# Reading a nanobody interface on a Cystobacter FHA domain

The surface covered by this nanobody, on an FHA domain-containing protein from Cystobacter, was built from several strands and their adjoining loops. The strands offered mostly hydrophobic side chains, while the loops added glycines, polar groups and some positive charge.

Target sequence: MGFSVVFIRSEPGFGGDTPMPLGTKTQVPAGVTVFLGRSTDAQIHMPDGTVARLHALLAVMPDKLRLLVVDLGSTNGIHAGGEQRQVTLLASGEEFRIANRYWFRVVLD

Starting nanobody: EVQLVESGGGLVQAGESLRLSCAASGSIANAIPLGWYRQPPGKQREGVAAIILGVIITYAESVKGRFAISKANAKNTVYLQMNSLRPEDTAVYYCKVFLRKELYWGQGTQVTVSS

Modelled complex:
């Protein structure tokens, strides 16, 4: 069991292509840490200069009902619940924003 | 630069136990995350167990209840206790740490479980 992390929208005003197609899903299974970043080592690969090489870590909490999202010291941060967060826990249907631009929804599988 | 060296692998029969160790050349107290991955023959590397933020422990479903991850910060070592081993647990096992904005991998240790 795990979560799907879905790229759902990009903030306007930057032009050019999104770093991945809207609706792109990435699986986060239990027991795995998933990285989000500009680096090809990240499973959620975002080749955009506003995204740190290894920007965020995602992992399923032991209760399997929440997804942990951790900012790994990025310049542009992570936003959830209207606040910038270094660590956040998200339930199914909740959203987070990367680098002030890129929104993702987490969905329990 | 942190160097990681896995040990404790070997050939065992189904139902037996092994304990893997991953010795780090420097402190891992601040590693976020640290964990174990494995690569079965002819397959992609998959996650096995992880410690996140020093206290959150997660396991792959296939090993839950049989494997236990732990760490000893004073020894700069991560452990994986593997009980009730099955032939499908046969793989090269790697430790991984994220430290100081870099990912570090060990060289791997072979675990082979015969019927």
């Amino acid at each position: 069991m795990g979560f799907s992390v879905v790229f759902i929208r990009s903030e306007p005003g930057f032009g050019g292509d999104t770093p991945m197609p809207l609706g792109t899903k990435t699986q986060v299974p239990a027991g795995v840490t998933v990285f989000l970043g500009r680096s090809t080592d990240a499973q959620i690969h975002m080749p955009d200069g506003t995204v740190a090489r290894l920007h965020a870590l995602l992992a399923v909490m032991p209760d399997k009902l929440r997804l942990l999202v951790v900012d790994l010291g990025s310049t542009n941060g992570i936003h959830a619940g209207g606040e910038q967060r270094q660590v956040t826990l998200l339930a199914s249907g909740e959203e987070f924003r990367i680098a002030n631009r890129y929104w993702f929804r987490v969905v329990l599988d | 630069e942190v160097q990681l060296v896995e040990s404790g692998g070997g050939l065992v029969q189904a139902g037996e136990s092994l304990r893997l160790s991953c010795a780090a050349s420097g402190s891992i107290a601040n590693a976020i995350p640290l964990g174990w991955y494995r690569q079965p023959p002819g397959k992609q590397r998959e996650g096995v167990a992880a410690i996140i933020l020093g206290v959150i422990i997660t396991y792959a479903e296939s090993v839950k209840g049989r494997f236990a991850i732990s760490k000893a910060n004073a020894k700069n070592t991560v452990y994986l206790q593997m009980n009730s081993l099955r032939p499908e647990d046969t793989a090269v096992y790697y430790c991984k740490v994220f430290l100081r904005k870099e990912l570090y991998w060990g060289q791997g240790t072979q675990v082979t479980v015969s019927s």

No experimental measurements went into this account: structures and binding effects alike were computational predictions. Residues are numbered sequentially along each chain, not by an antibody numbering scheme.

In the starting model, the binder's CDR1 residue P33 rested on target T33, F35 and L57. CDR2 reached target G31, M61, L68, V70 and V87, among others, while CDR3 covered target F35, L54 and L72. Salt bridges joined binder E61 to target K64 and binder E102 to target R53.

Each step made one substitution in the binder and was compared with the parent sequence, meaning the best design up to that point.

## Step 1: L53Y

L53Y, in CDR2, was predicted to impair binding. The leucine had nestled against target L68, V70 and V87, an aliphatic patch well matched to a branched hydrocarbon side chain. With tyrosine, the complex could not be modelled reliably. A larger, stiffer ring with a hydroxyl may have fitted the patch poorly, though no dependable contacts were available to check that. Leucine stayed.

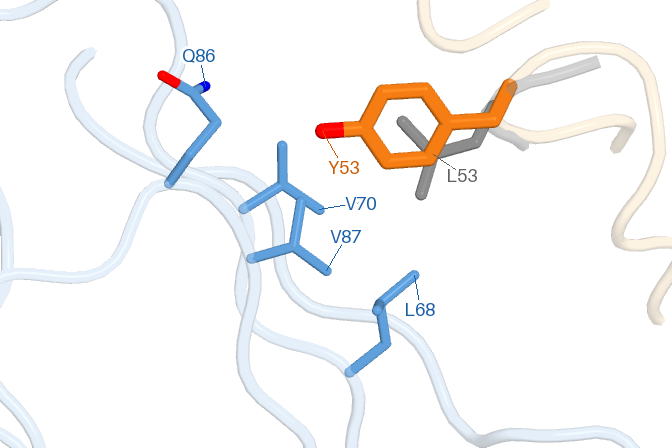
L53Y near target L68, V70, Q86 and V87, with the old side chain in gray, the new one in orange and the target's residues in blue. Dashes in these pictures mark polar contacts in a single prediction; the description keeps to bonds found in a majority of the models.

## Step 2: T58I

T58I, also in CDR2, was expected to help. Threonine had lain against target G31 and formed a hydrogen bond with its backbone. Isoleucine gave up that bond, kept the G31 contact and reached target V32. Both side chains branch close to the backbone, so the substitution preserved some of the shape while adding nonpolar surface, which plausibly suited this site better than a hydroxyl.

The effects spread. Binder I52 gained target L57, binder L53 lost target L68, and target T33 lost both its contact with binder P33 and its hydrogen bond to binder K96. T58I entered the parent sequence.

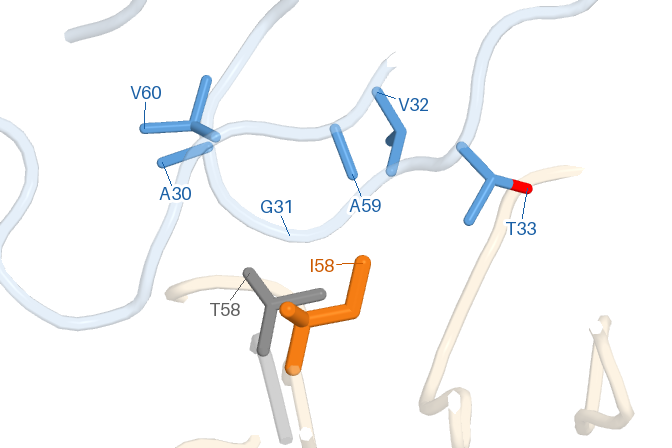
T58I beside target A30, G31, V32, T33, A59 and V60.

## Step 3: L53Y

On the parent sequence carrying I58, L53Y was predicted to bind worse. Leucine had touched target V70 and V87, whereas tyrosine retained only V87. The bigger side chain thus engaged less of the patch, suggesting that shape mattered more here than bulk. This agreed with step 1, and L53 was kept.

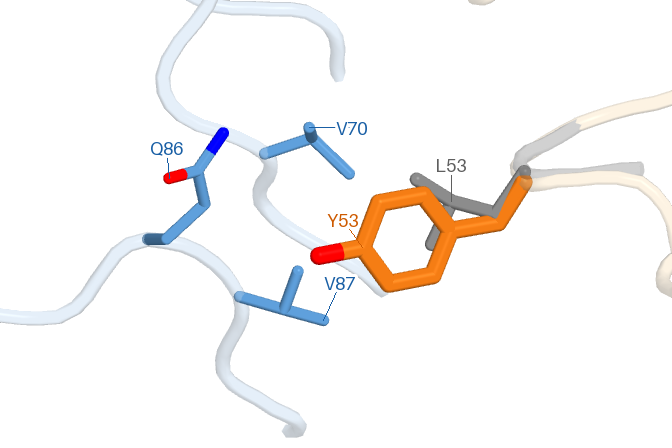
L53Y with target V70, Q86 and V87.

## Step 4: L103M

L103M, in CDR3, left predicted binding about the same. Leucine and methionine both sat against target F35 and L54. The two are hydrophobic and similar in size, and the flexible methionine apparently covered the same surface without adding anything. The parent sequence kept leucine.

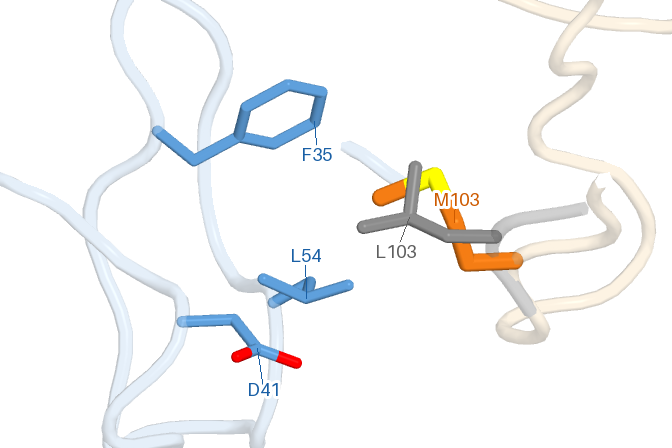
L103M near target F35, D41 and L54.

## Step 5: Y59L

The CDR2 substitution Y59L was superior by the score. In the parent sequence tyrosine only grazed target G31, and leucine did the same, so direct contacts did not explain the gain. Nearby, binder I58 picked up target A59, while binder I52 lost target T33 and binder I56 lost target P62. Removing the aromatic ring may have let CDR2 settle differently. Y59L was carried forward alongside T58I.

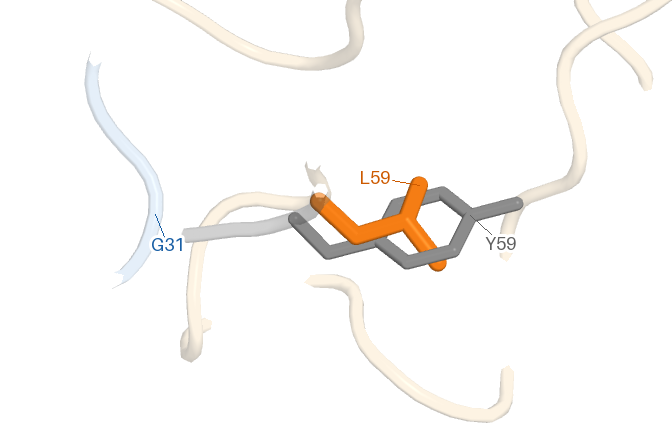
Y59L beside target G31.

## Step 6: I58T

Restoring threonine with I58T was predicted to impair binding severely. Isoleucine had fitted against target G31, V32 and A59; threonine merely brushed target G31 and V60. Binder I52 regained target T33, evidently too little to compensate. Together with step 2, this suggested that nonpolar contact at position 58 was valuable with either tyrosine or leucine next door. I58 remained.

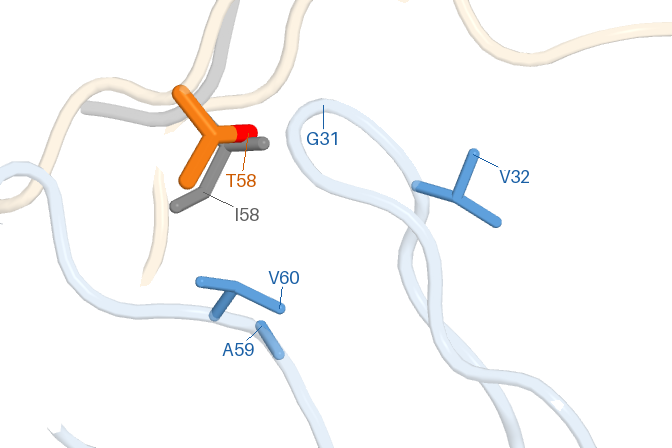
I58T among target G31, V32, A59 and V60.

## Step 7: F98E

F98E, in CDR3, was expected to hurt a great deal. The phenylalanine ring had covered target L54 and L72, and the glutamate variant yielded no trustworthy binding arrangement. A carboxylate is costly to strip of water, and leucines offer it no polar partner in return. That mismatch, along with the lost ring, was a likely cause. The substitution was discarded.

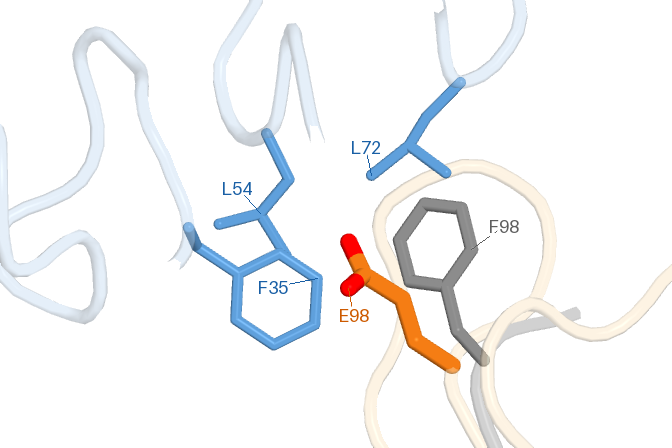
F98E laid onto the earlier design's pose, with target F35, L54 and L72.

## Step 8: I52N

With I52N in CDR2, the nanobody was predicted to bind far worse. Isoleucine had bridged target L57 and L68, both strand residues. Asparagine is not much smaller, but it presents a polar amide where those leucines had met hydrocarbon. The variant's placement on the target was uncertain, so the loss of hydrophobic contact remained an inferred explanation. I52 was retained.

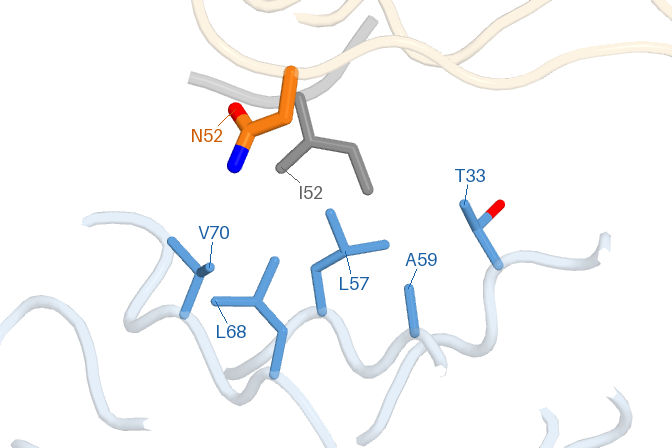
I52N laid onto the earlier design's pose, with target T33, L57, A59, L68 and V70.

## Step 9: I52Y

I52Y was far inferior by the score. It too left the position of the nanobody unresolved, where isoleucine had made defined contacts with target L57 and L68. Tyrosine has plenty of nonpolar surface, but it is long, flat and tipped with a hydroxyl. The site seemed to need a compact aliphatic shape, and the parent sequence was unchanged.

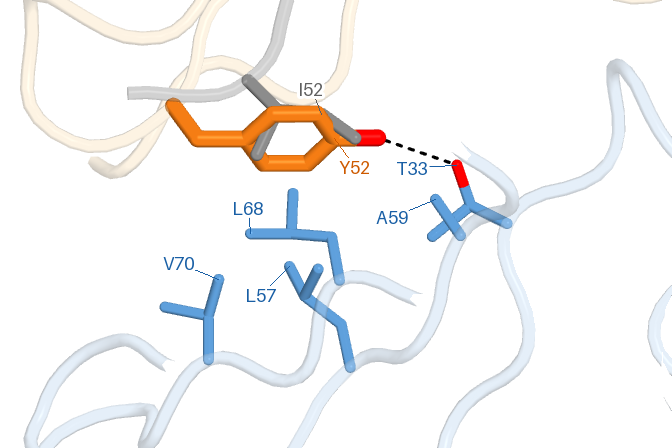
I52Y near target T33, L57, A59, L68 and V70.

## Step 10: P33F

P33F, in CDR1, was predicted to improve binding greatly. Proline had contacted target F35 and L57. Phenylalanine held both and extended to target T33. Its broad ring could plausibly cover more of this largely hydrophobic surface, with target F35 as an aromatic neighbour. Replacing proline also frees the backbone, which may have contributed. P33F joined T58I and Y59L in the parent sequence.

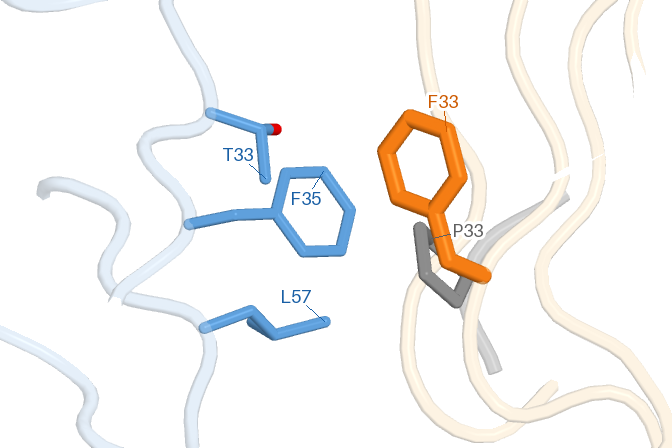
P33F against target T33, F35 and L57.

## Step 11: F33I

F33I was expected to hurt binding. Isoleucine kept target F35 and L57 but lost the contact that phenylalanine had made with target T33, leaving the same partners that proline had. Elsewhere, binder Y37 gained a hydrogen bond to target T33 and binder K101 settled against target G73, without making up the difference.

Because isoleucine is also hydrophobic and also free of proline's backbone constraint, the comparison pointed to the size or shape of the aromatic ring as part of its advantage. F33 stayed.

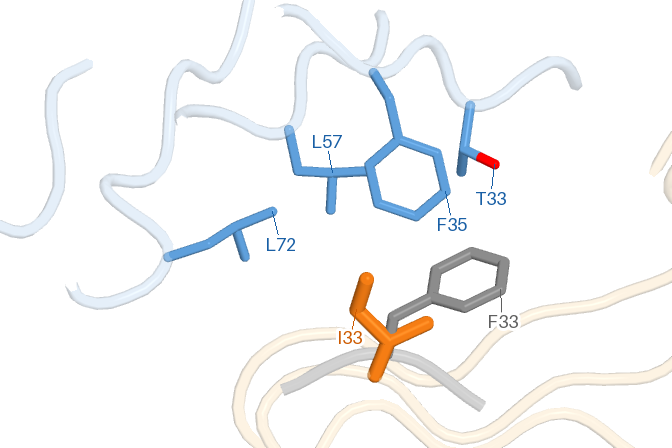
F33I with target T33, F35, L57 and L72.

## Step 12: L59K

L59K made no clear difference to predicted binding. Lysine, like leucine, had only marginal contact with target G31. A charge was probably tolerated because the side chain lay largely outside the interface, where it could stay in water. L59 was kept.

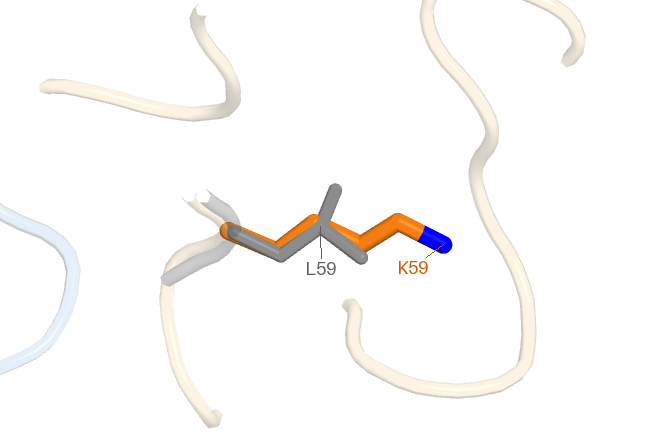
L59K, with no target residue close enough to be drawn.

## Step 13: L59N

L59N was about level with the parent sequence by the score. Asparagine skimmed target G31 just as leucine had. With hydrophobic, charged and neutral polar side chains performing alike, the gain in step 5 looked more like a benefit of removing tyrosine than of adding leucine. The parent sequence again kept L59.

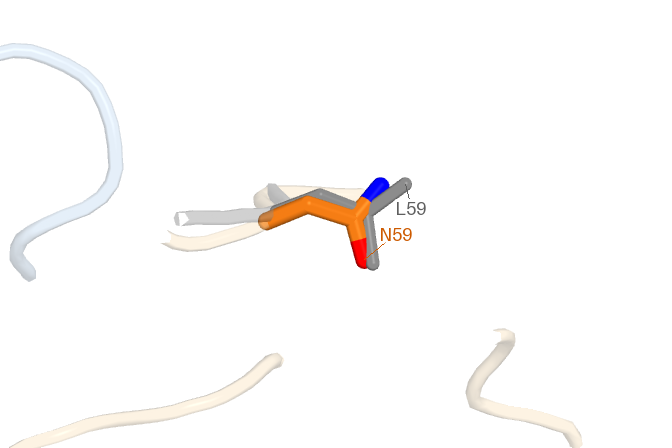
L59N, shown without target residues because none lay close enough.

## Step 14: I58H

I58H was predicted to bind much worse. Histidine preserved isoleucine's contacts with target G31 and A59, and added target V60, including a hydrogen bond to its backbone. However, binder I52 and I56 both lost contact with target L68. The polar ring may have shifted CDR2 away from that leucine, so that a locally richer set of contacts came at the neighbours' expense. As with threonine, a side chain able to form hydrogen bonds fell short of isoleucine, which remained.

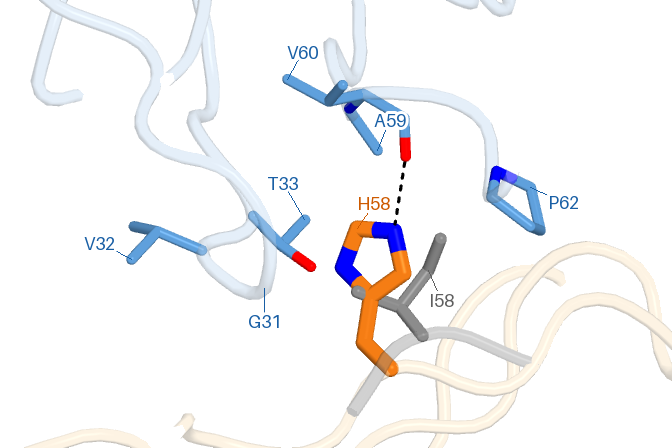
I58H among target G31, V32, T33, A59, V60 and P62.

## Step 15: I52Q

I52Q was expected to hurt substantially. Glutamine still touched target L57 and L68, as isoleucine had, and it added a hydrogen bond to target T33. The contacts alone therefore did not account for the drop. One possibility was that holding a flexible, polar side chain against leucines cost more than the hydrogen bond repaid, which would also fit the asparagine result. I52 was retained.

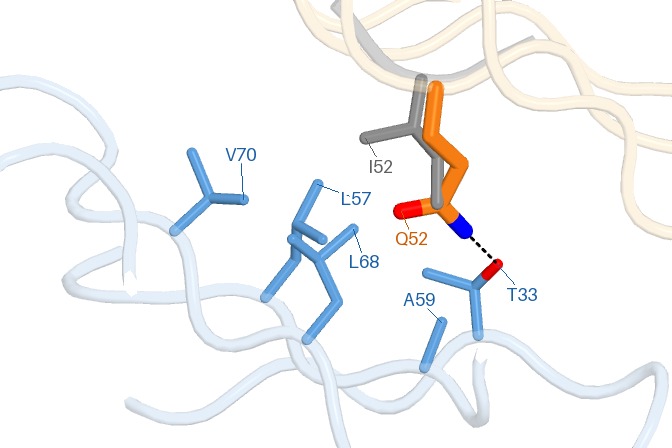
I52Q near target T33, L57, A59, L68 and V70.

## Step 16: I52G

Removing the side chain through I52G was predicted to impair binding sharply. Glycine had nothing with which to replace isoleucine's contacts with target L57 and L68, and no reliable complex emerged. It may have left a gap and loosened the loop. The losses with asparagine, tyrosine and glutamine thus seemed to reflect more than unsuitable replacements: isoleucine itself appeared to contribute, and it stayed.

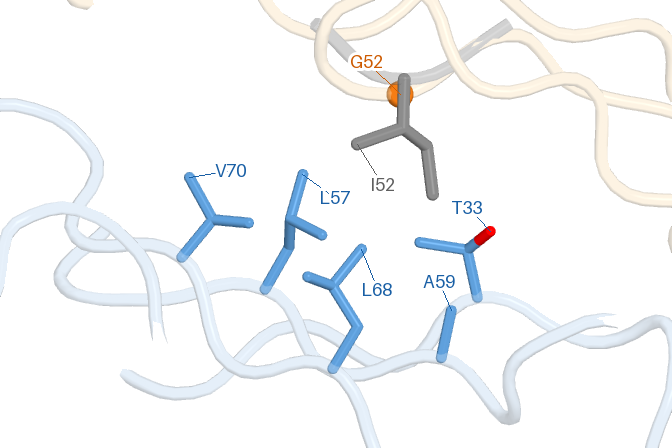
I52G laid onto the earlier design's pose, with target T33, L57, A59, L68 and V70.

## Step 17: K96L

The CDR3 substitution K96L was markedly inferior by the score. Lysine had only brushed target F35, and leucine made no persistent contact with the target. So small a change in contacts did not explain so large a loss. Lying at the base of CDR3, the lysine may have helped to position the loop. K96 was kept.

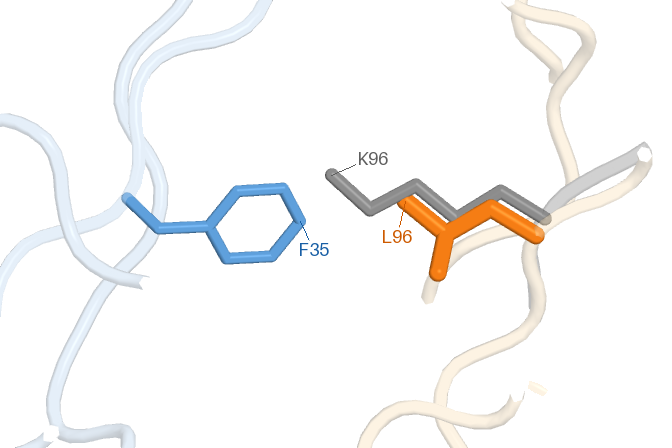
K96L near target F35.

## Step 18: K101M

K101M, also in CDR3, was predicted to bind worse. Lysine had made glancing contact with target L54 and G73, while methionine lay more closely against target L72 and G73. The added contact did not explain the decline, although a charged residue may simply have suited this loop position better. The parent sequence kept K101.

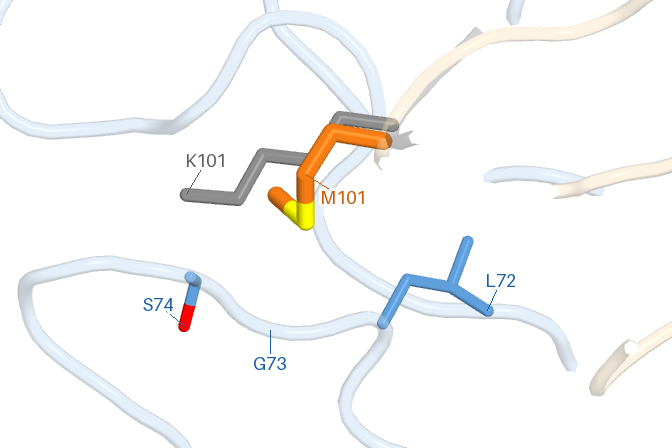
K101M beside target L72, G73 and S74.

## The resulting design

The best design was the one reached in step 10, carrying P33F, T58I and Y59L. It was far superior to the starting nanobody by the score, and its interface was predicted with confidence.

Final nanobody: EVQLVESGGGLVQAGESLRLSCAASGSIANAIFLGWYRQPPGKQREGVAAIILGVIIILAESVKGRFAISKANAKNTVYLQMNSLRPEDTAVYYCKVFLRKELYWGQGTQVTVSS

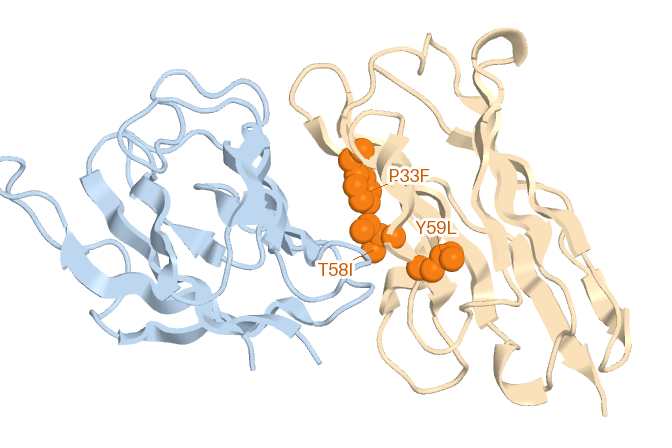
The whole final complex, with the target in pale blue, the binder in pale orange and the side chains that differ from the start as orange spheres.

## What this target wanted from a binder

The predictions favored well-fitted hydrophobic side chains. In CDR1, that meant an aromatic ring at binder position 33, spanning target T33, F35 and L57. In CDR2, it meant branched aliphatic residues: I52 on target L57 and L68, L53 on target V70 and V87, and I58 on target G31 and A59. In CDR3, F98 covered target L54 and L72, while either leucine or methionine served at position 103 against target F35 and L54.

The final model also placed binder I32 on target L72 and binder I56 on target M61 and L68. It retained the salt bridges from binder E61 to target K64 and from binder E102 to target R53, along with a close approach of like charges between binder K64 and target K64. None of these binder positions was varied, so their importance was untested.

Binder position 59 accepted leucine, lysine or asparagine, with leucine predicted to do better than the original tyrosine. The predictions argued against polar side chains at binder positions 52 and 58, even those that gained a hydrogen bond, and against tyrosine at 52 or 53, glycine at 52 and glutamate at 98. They also favored keeping binder K96 and K101 over the hydrophobic replacements tried, although both lysines made little contact with the target.